User: The target is a DUF3253 domain-containing protein.

Target sequence: MTTILHSPTLDSILMVEEALQHMNYPKKTELWKALPKKMMYQTFCLIIDYLEQSGKLLMDKDGRIVWTWNPTMIKKIQKPGVKLR

Starting minibinder sequence: SEYRYKSKARVALQVLLFLLQEAKEASPKNAKQLQKIIDAVRELLSKLDRLSVKEVKKELRKIYNMAAKVVDKLPKHLAEQITIYMKILKDMM

Predicted starting complex, target first:
């Protein structure tokens, strides 16, 4: 059987992002199984790679994933926020 | 690749920096110790692109060891979050 891997849809990417944000440091397989709609594992892996390369998540060697995207964090770590001086 | 390694380190260090700053505000009694870690993370972030992967690994080890000495003294929710990023850094050392 030949599996043809198509580009993920925006809706599928958003579904993965939403699911991850509601989980606490899940294994990649736990996240995949928790998706509200079924997705081919190969497609899921493409989405995870995309999100990791985009800086929106990190993965450890045990296959656990953390969501890292937070625009408020970026403001705090870049500078103290002193506006007048 | 070196690019992907450093990109991962940068994201992990940026989140860790945020969490350490939150921890400093939440735990004044640990502020001096936390500030030392914050300063080390900021310095590594500033020179990350100029360091070799081997040099980055050495600096990550230093940051990991410093964080390990304080993490259990912090509020539970911050300690749990910081531990996640310590695990990610440990994998990269």
């Amino acid at each position: 059987m030949t599996t043809i891997l198509h580009s993920p849809t925006l809706d599928s990417i958003l579904m993965v992002e939403e699911a991850l944000q509601h989980m606490n440091y899940p294994k990649k397989t736990e996240l995949w199984k928790a998706l509200p709609k079924k997705m081919m594992y190969q497609t899921f892996c493409l989405i995870i790679d995309y999100l990791e390369q985009s800086g929106k998540l990190l993965m450890d060697k045990d296959g656990r994933i953390v969501w890292t995207w937070n625009p408020t964090m970026i403001k705090k770590i870049q500078k103290p926020g002193v506006k007048l001086r | 690749s070196e690019y992907r390694y450093k990109s991962k380190a940068r994201v992990a260090l940026q989140v860790l920096l945020f969490l350490l700053q939150e921890a400093k505000e939440a735990s004044p009694k640990n502020a001096k110790q936390l500030q030392k870690i914050i300063d080390a993370v900021r310095e590594l972030l500033s020179k990350l692109d100029r360091l070799s992967v081997k040099e980055v690994k050495k600096e990550l080890r230093k940051i990991y060891n410093m964080a390990a000495k304080v993490v259990d003294k912090l509020p539970k929710h911050l300690a749990e979050q910081i531990t996640i990023y310590m695990k990610i850094l440990k994998d990269m050392m």

All structures and binding outcomes here are computational predictions, untested by experiment.

What does R4L/V15S do to the starting design?

Expert: Predicted affinity falls. Both mutations are in the binder's first helix. Arg4 rests against the target's Gln53, a contact leucine does not maintain. Val15 packs against the target's Thr68 and Met73, which the small, polar serine only grazes. Either loss could be responsible, and the starting design stays.

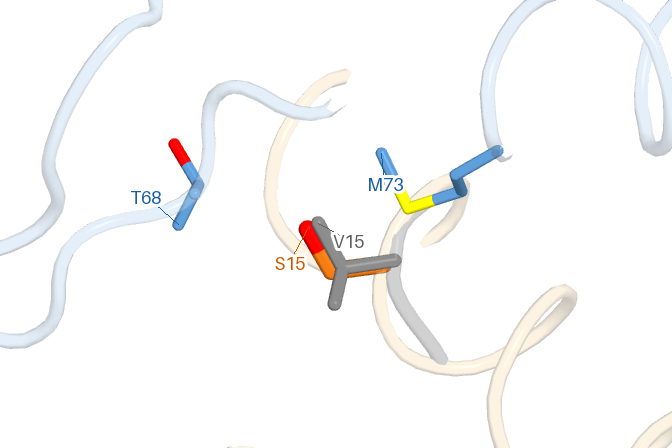
Close-up of V15S with the target's Thr68 and Met73, showing the old side chain in gray, the new one in orange and target residues in blue. The close-ups each come from a single predicted structure, whose polar contacts are dashed; the text goes by what most predictions agree on, which may be fewer bonds.

User: What about I84L/D91Y, in the fourth helix?

Expert: This is predicted to weaken binding greatly. In the starting design, Ile84 sits against the target's Tyr25 and Val66, while Asp91 hydrogen-bonds with the target's Lys61. The mutant cannot be placed reliably on the target, so there are no new contacts to interpret. Leucine branches differently from isoleucine and tyrosine is much larger than aspartate, so either might fit poorly.

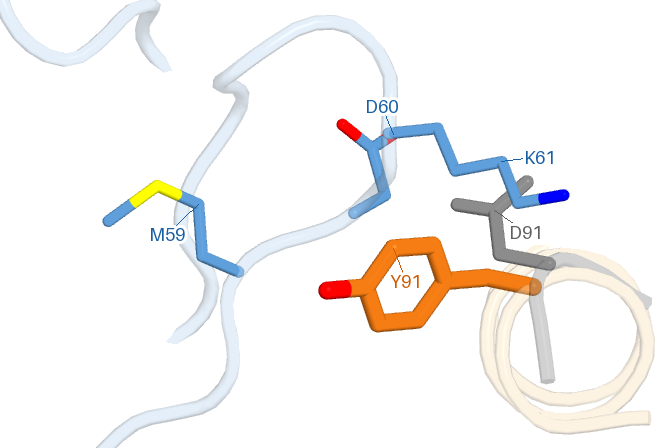
Close-up of D91Y with the target's Met59, Asp60 and Lys61.

User: How does Q14I/I84F fare?

Expert: Predicted affinity drops sharply. Gln14, in the first helix, originally lies against the target's Ile77. Another isoleucine might seem a natural partner for that residue, but the binding arrangement again becomes too uncertain to read. The loss of a polar group at 14 and the added bulk at 84 are both possible causes.

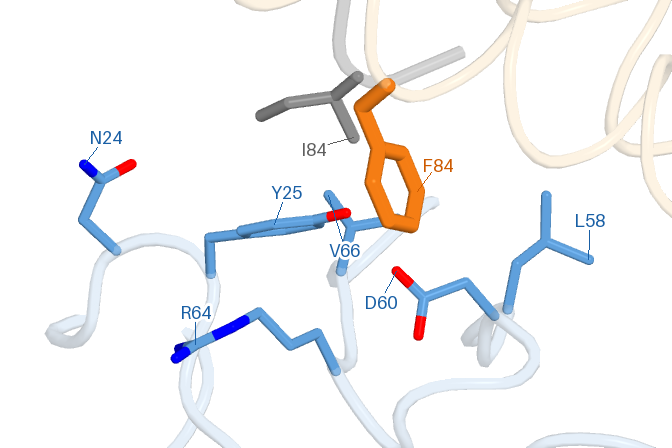
Close-up of I84F with the target's Tyr25, Asp60, Arg64 and Val66.

User: And Q21H/I84F?

Expert: The result is another large fall in predicted affinity. Gln21, in the first helix, only brushes the target's Lys76 and Ile77, and the mutant has no dependable docked position. Since Gln21 contributes so little contact and I84F is shared with the previous design, suspicion falls on the phenylalanine, although it is not tested alone.

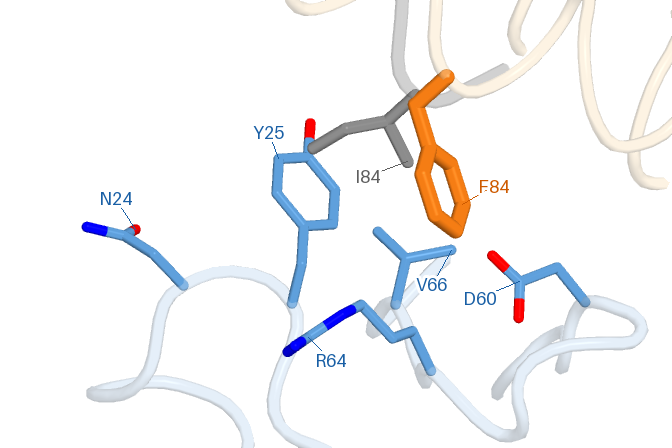
Close-up of I84F with the target's Asn24, Tyr25 and Val66.

User: What happens with K8P/I84V?

Expert: Binding is predicted to be much weaker. Valine at 84 still meets the target's Tyr25 and Val66. In the first helix, however, Lys8 gives up its hydrogen bond to the backbone of the target's Met59, and proline merely skims the target's Leu58. The binder's Arg4 also leaves Gln53. Proline tends to disrupt helices, which makes it a plausible cause, though the smaller valine may contribute. The starting design remains the best design so far.

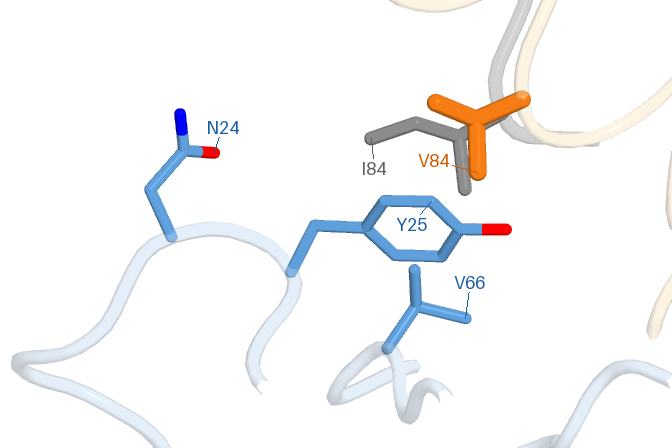
Close-up of I84V with the target's Asn24, Tyr25 and Val66.

User: What does R42Y/Y85F do?

Expert: Predicted affinity rises. Arg42, in the second helix, has no lasting contact with the target. Tyrosine there hydrogen-bonds to the backbone of the target's Ile77 and lies against its Lys79 and Val82. In the fourth helix, Phe85 keeps the contacts Tyr85 makes with the target's Leu58, Val66 and Thr68, so the hydroxyl appears dispensable on this largely nonpolar patch.

The binder's Gln14 also now touches the target's Leu84 and hydrogen-bonds to its Arg85, while the binder's Arg10 comes near the like-charged Lys83. The wider interface may explain the gain, though the mutations cannot be credited separately. Both carry forward in the best design so far.

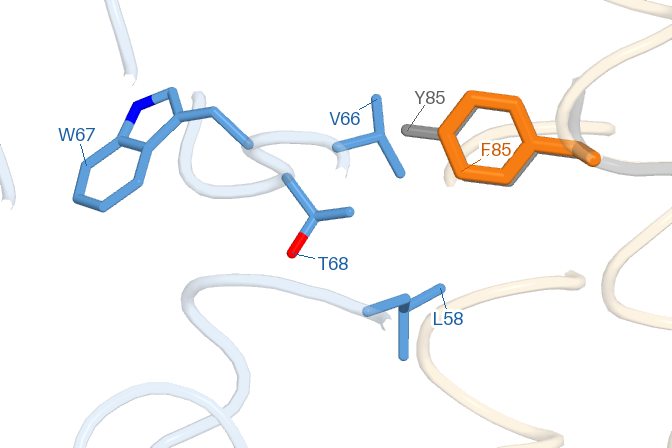
Close-up of Y85F with the target's Leu58, Val66 and Thr68.

User: What is the effect of adding L17M/K87R?

Expert: It is predicted to weaken binding. Methionine at 17, in the first helix, touches the target's Ile77 as leucine does. In the fourth helix, Lys87 forms a salt bridge with the target's Asp62, whereas arginine settles against the target's Tyr25, near the positive Arg64. Keeping the charge evidently does not guarantee keeping the partner. Gln14 also loses the target's Leu84 and Arg85. Neither mutation is kept.

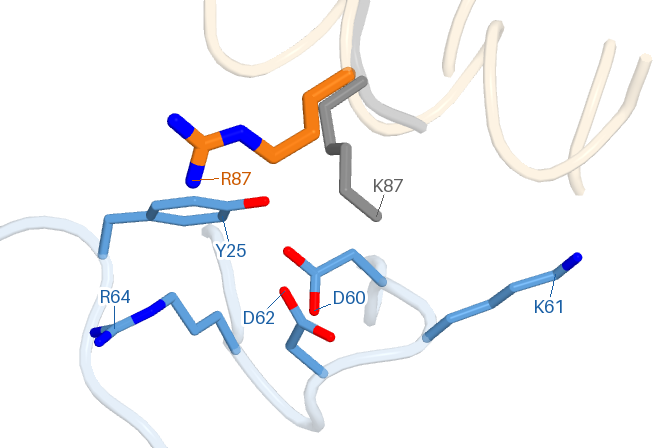
Close-up of K87R with the target's Tyr25, Asp62 and Arg64.

User: How about F18K/E25K, both in the first helix?

Expert: Predicted affinity goes down. Phe18 covers the target's Met73 and Lys76, while lysine makes only glancing contact with the target's Asn70. Reversing the charge of the binder's Glu25 removes its salt bridge to Lys76, and Gln14 again loses the target's Leu84 and Arg85. Positive side chains probably suit this lysine-bearing target helix poorly, and the pair is dropped.

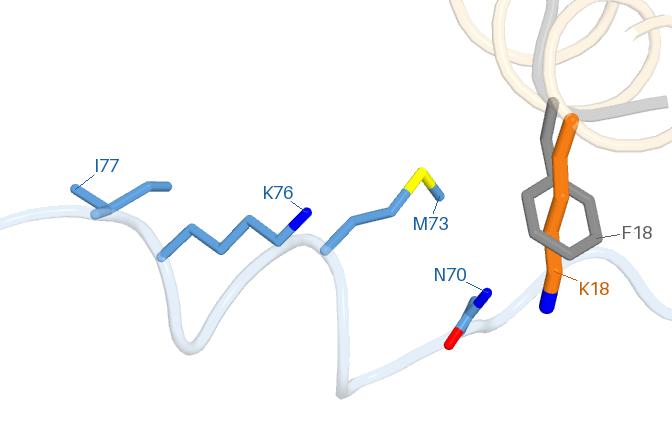
Close-up of F18K with the target's Asn70, Met73 and Lys76.

User: And Q14E/D91E?

Expert: This pair is predicted to strengthen binding. Glu14 keeps glutamine's contacts with the target's Ile77 and Leu84, and its negative charge allows a salt bridge with the target's Arg85, alongside a hydrogen bond to that residue's backbone. The longer Glu91 retains the hydrogen bond to the backbone of the target's Lys61 and now touches its Asp60, despite their like charges.

Elsewhere, the binder's Arg10 hydrogen-bonds to the backbone of the target's Lys83, and the binder's Lys87 gains a salt bridge to Asp60. The charge pairing at 14 is an appealing explanation, but it is not isolated. With both mutations, this becomes the best design so far.

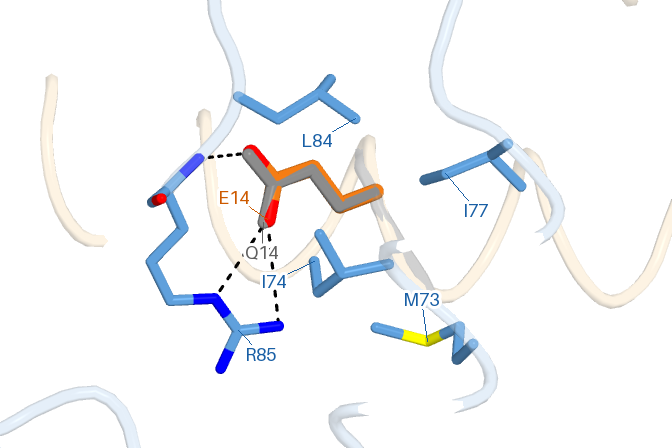
Close-up of Q14E with the target's Ile77, Leu84 and Arg85.

User: What does L17F/I84F do to that design?

Expert: Predicted affinity falls steeply. Phe17 stays on the target's Ile77. Phe84 keeps the target's Tyr25 and Val66 and extends to its Asp60 and Arg64, while the binder's Lys87 and Ile88 also press against Asp60. Meanwhile, Glu14 loses its packing on the target's Leu84 and Arg85, along with the backbone hydrogen bond. The larger rings may shift how the binder sits, gaining contact in one area at the expense of another. The pair is discarded.

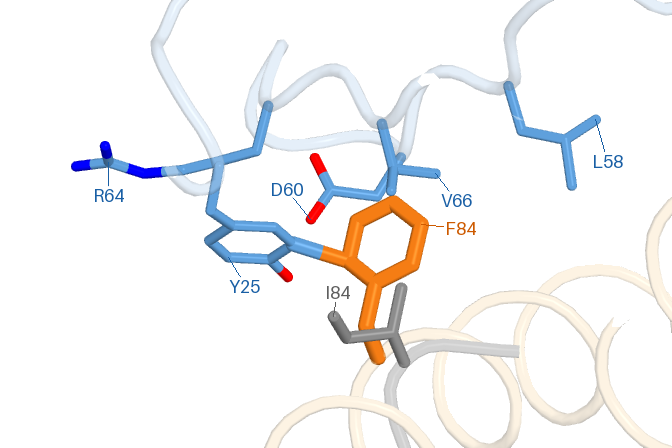
Close-up of I84F with the target's Tyr25, Asp60, Arg64 and Val66.

User: What about the smaller side chains of F18V/E91A?

Expert: They are predicted to weaken binding. Valine at 18 reaches the target's Met73 and Ile77 but, unlike phenylalanine, misses Lys76. Alanine at 91 still touches the target's Lys61 but cannot make glutamate's hydrogen bond. The binder's Val15 also loses Met73, and Glu14 moves from Ile77 to the target's Ile74. Removing the negative charge beside the target's Asp60 apparently does not compensate, so neither mutation stays.

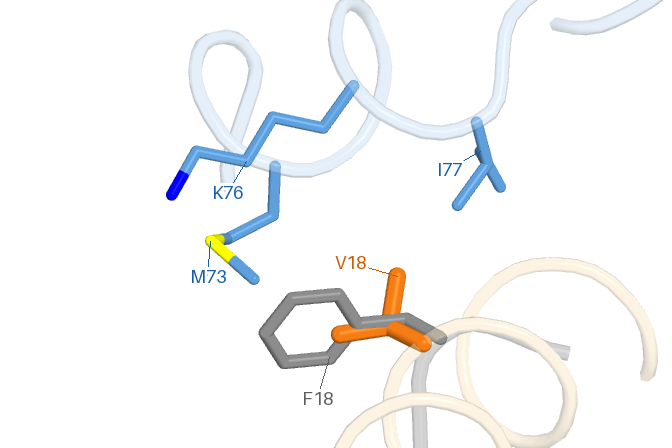
Close-up of F18V with the target's Met73, Lys76 and Ile77.

User: How does F18W/Y42F compare?

Expert: Predicted affinity is lower than in the best design so far. Tryptophan at 18 keeps the target's Met73 and Ile77 but loses Lys76, despite its size. Phenylalanine at 42 still lies against the target's Lys79 and Val82, but it lacks the hydroxyl that bonds to the Ile77 backbone. That hydroxyl may matter more than the one removed at binder position 85, although the tryptophan could also account for the decline.

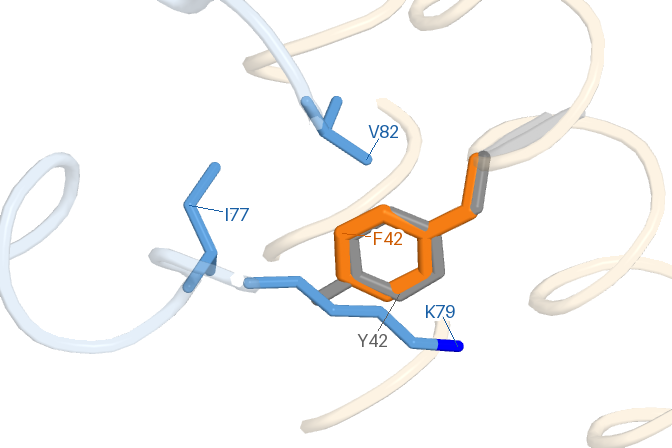
Close-up of Y42F with the target's Ile77, Lys79 and Val82.

User: What happens with R4N/E91D?

Expert: Predicted affinity is essentially unchanged, so the best design so far stands. Asn4 gives up arginine's contact with the target's Gln53. Asp91 no longer packs against the target's Asp60 but still hydrogen-bonds with its Lys61. Unless the effects cancel, neither Arg4 nor the extra length at 91 matters much. That points, indirectly, to V15S in the earlier R4L/V15S loss and to Q14E in the Q14E/D91E gain.

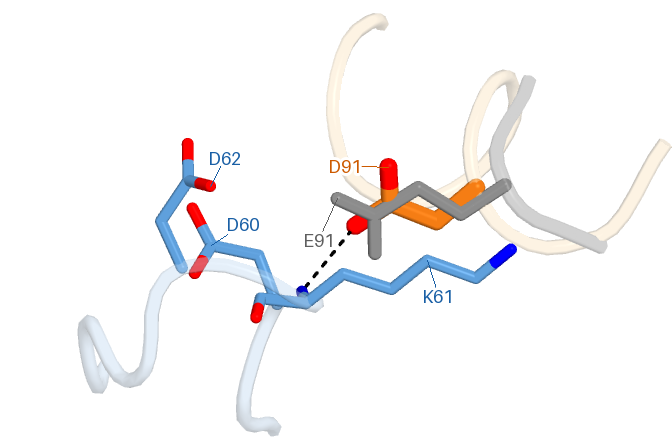
Close-up of E91D with the target's Asp60, Lys61 and Asp62.

User: And E14L/E22K?

Expert: A large drop in predicted affinity follows. Leucine at 14 retains the nonpolar contacts with the target's Ile77 and Leu84, but loses the salt bridge and hydrogen bond to its Arg85. The binder's Val11 also parts from Arg85, and its Arg10 loses the target's Lys83 backbone. Further along the first helix, Glu22 only grazes the target's Lys76, and lysine finds no stable partner. Losing the hold on the target's tail seems the likelier cause, though the charge reversal may add to it. Both are set aside.

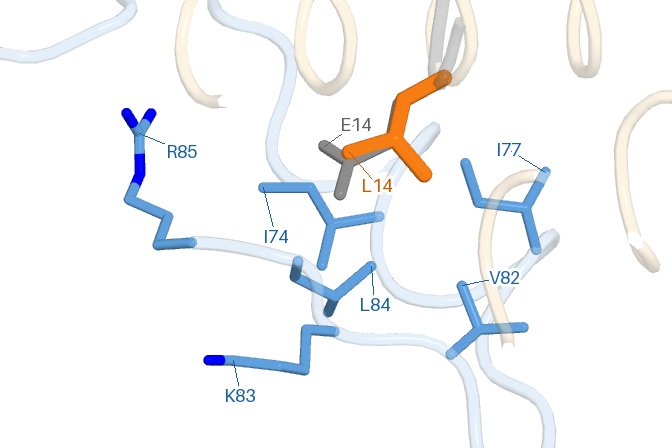
Close-up of E14L with the target's Ile77, Leu84 and Arg85.

User: What does I84Y/E91Q do?

Expert: It is predicted to weaken binding substantially. Tyr84 keeps the target's Tyr25 and Val66, reaches its Asp60 and hydrogen-bonds to the backbone of its Arg64. Gln91 preserves glutamate's packing and hydrogen bond while removing the like-charge pairing with Asp60. These contacts look favorable and do not explain the result, though it matches the other designs with a ring at 84. Neither mutation is kept.

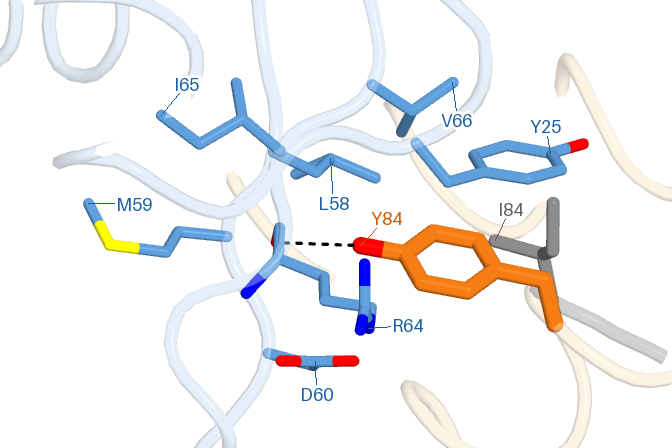
Close-up of I84Y with the target's Tyr25, Asp60, Arg64 and Val66.

User: How does A12R/F18Y fare?

Expert: Predicted affinity falls markedly. Tyr18 meets the target's Met73, Lys76 and Ile77 just as phenylalanine does. Ala12, in the first helix, scarcely reaches the target's Leu58, whereas arginine packs against it. The binder's Lys87 gains a hydrogen bond to the target's Tyr25, but Arg4 loses Gln53, Lys8 loses the Met59 backbone, and Ile84 loses Val66. The long arginine may wedge the surfaces apart, though an effect of the added hydroxyl cannot be excluded. The pair is not retained.

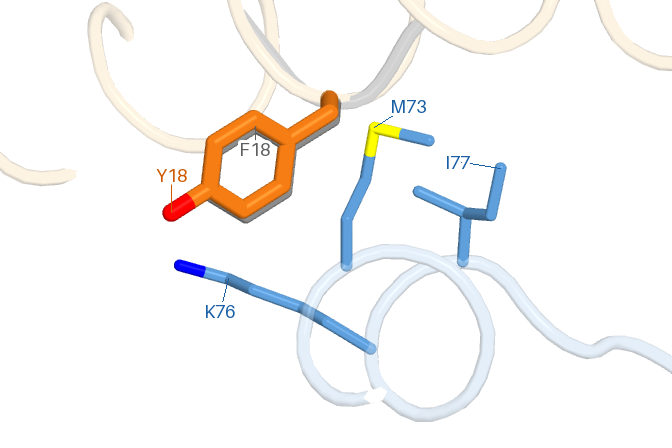
Close-up of F18Y with the target's Met73, Lys76 and Ile77.

User: Which design is best overall, and what does this target want from a binder?

Expert: The best is the starting design with Q14E/R42Y/Y85F/D91E, which has higher predicted affinity and a confidently modelled interface.

Final sequence: SEYRYKSKARVALEVLLFLLQEAKEASPKNAKQLQKIIDAVYELLSKLDRLSVKEVKKELRKIYNMAAKVVDKLPKHLAEQITIFMKILKEMM

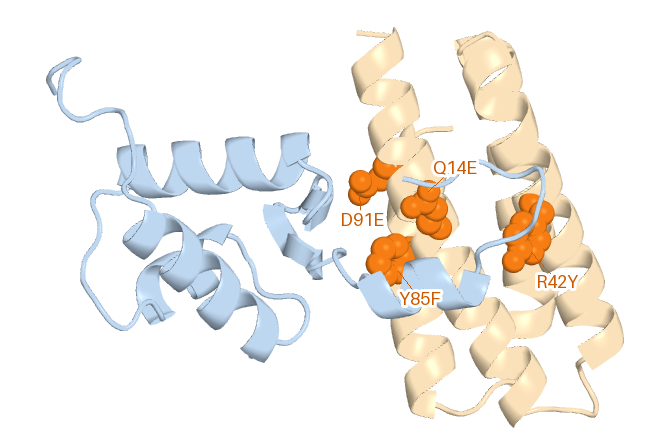
The whole final complex, with the target in pale blue, the binder in pale orange and side chains that differ from the start as orange spheres.

Every design pairs two mutations, so preferences at single positions are inferences. The predictions favor a nonpolar center, with the binder's Val11, Ile84, Phe85 and Ile88 covering the target's Tyr25, Leu58, Val66 and Thr68, and the binder's Val15, Leu17 and Phe18 covering the target's Met73 and Ile77. Shape seems to matter: every design replacing Ile84 or Phe18 has lower predicted affinity.

Around that center, they favor well-placed polar groups on the binder: glutamate at 14 for the target's Arg85, tyrosine at 42 for its Ile77 backbone, lysine at 8 for its Met59 backbone, lysine at 87 for its Asp60 and Asp62, and glutamate or aspartate at 91 for its Lys61 backbone. Binder position 4 looks more forgiving.

The predictions argue against rings at 84, proline at 8, a bulky residue at 12, serine at 15, nonpolar residues at 14, and lysines facing the target's Lys76.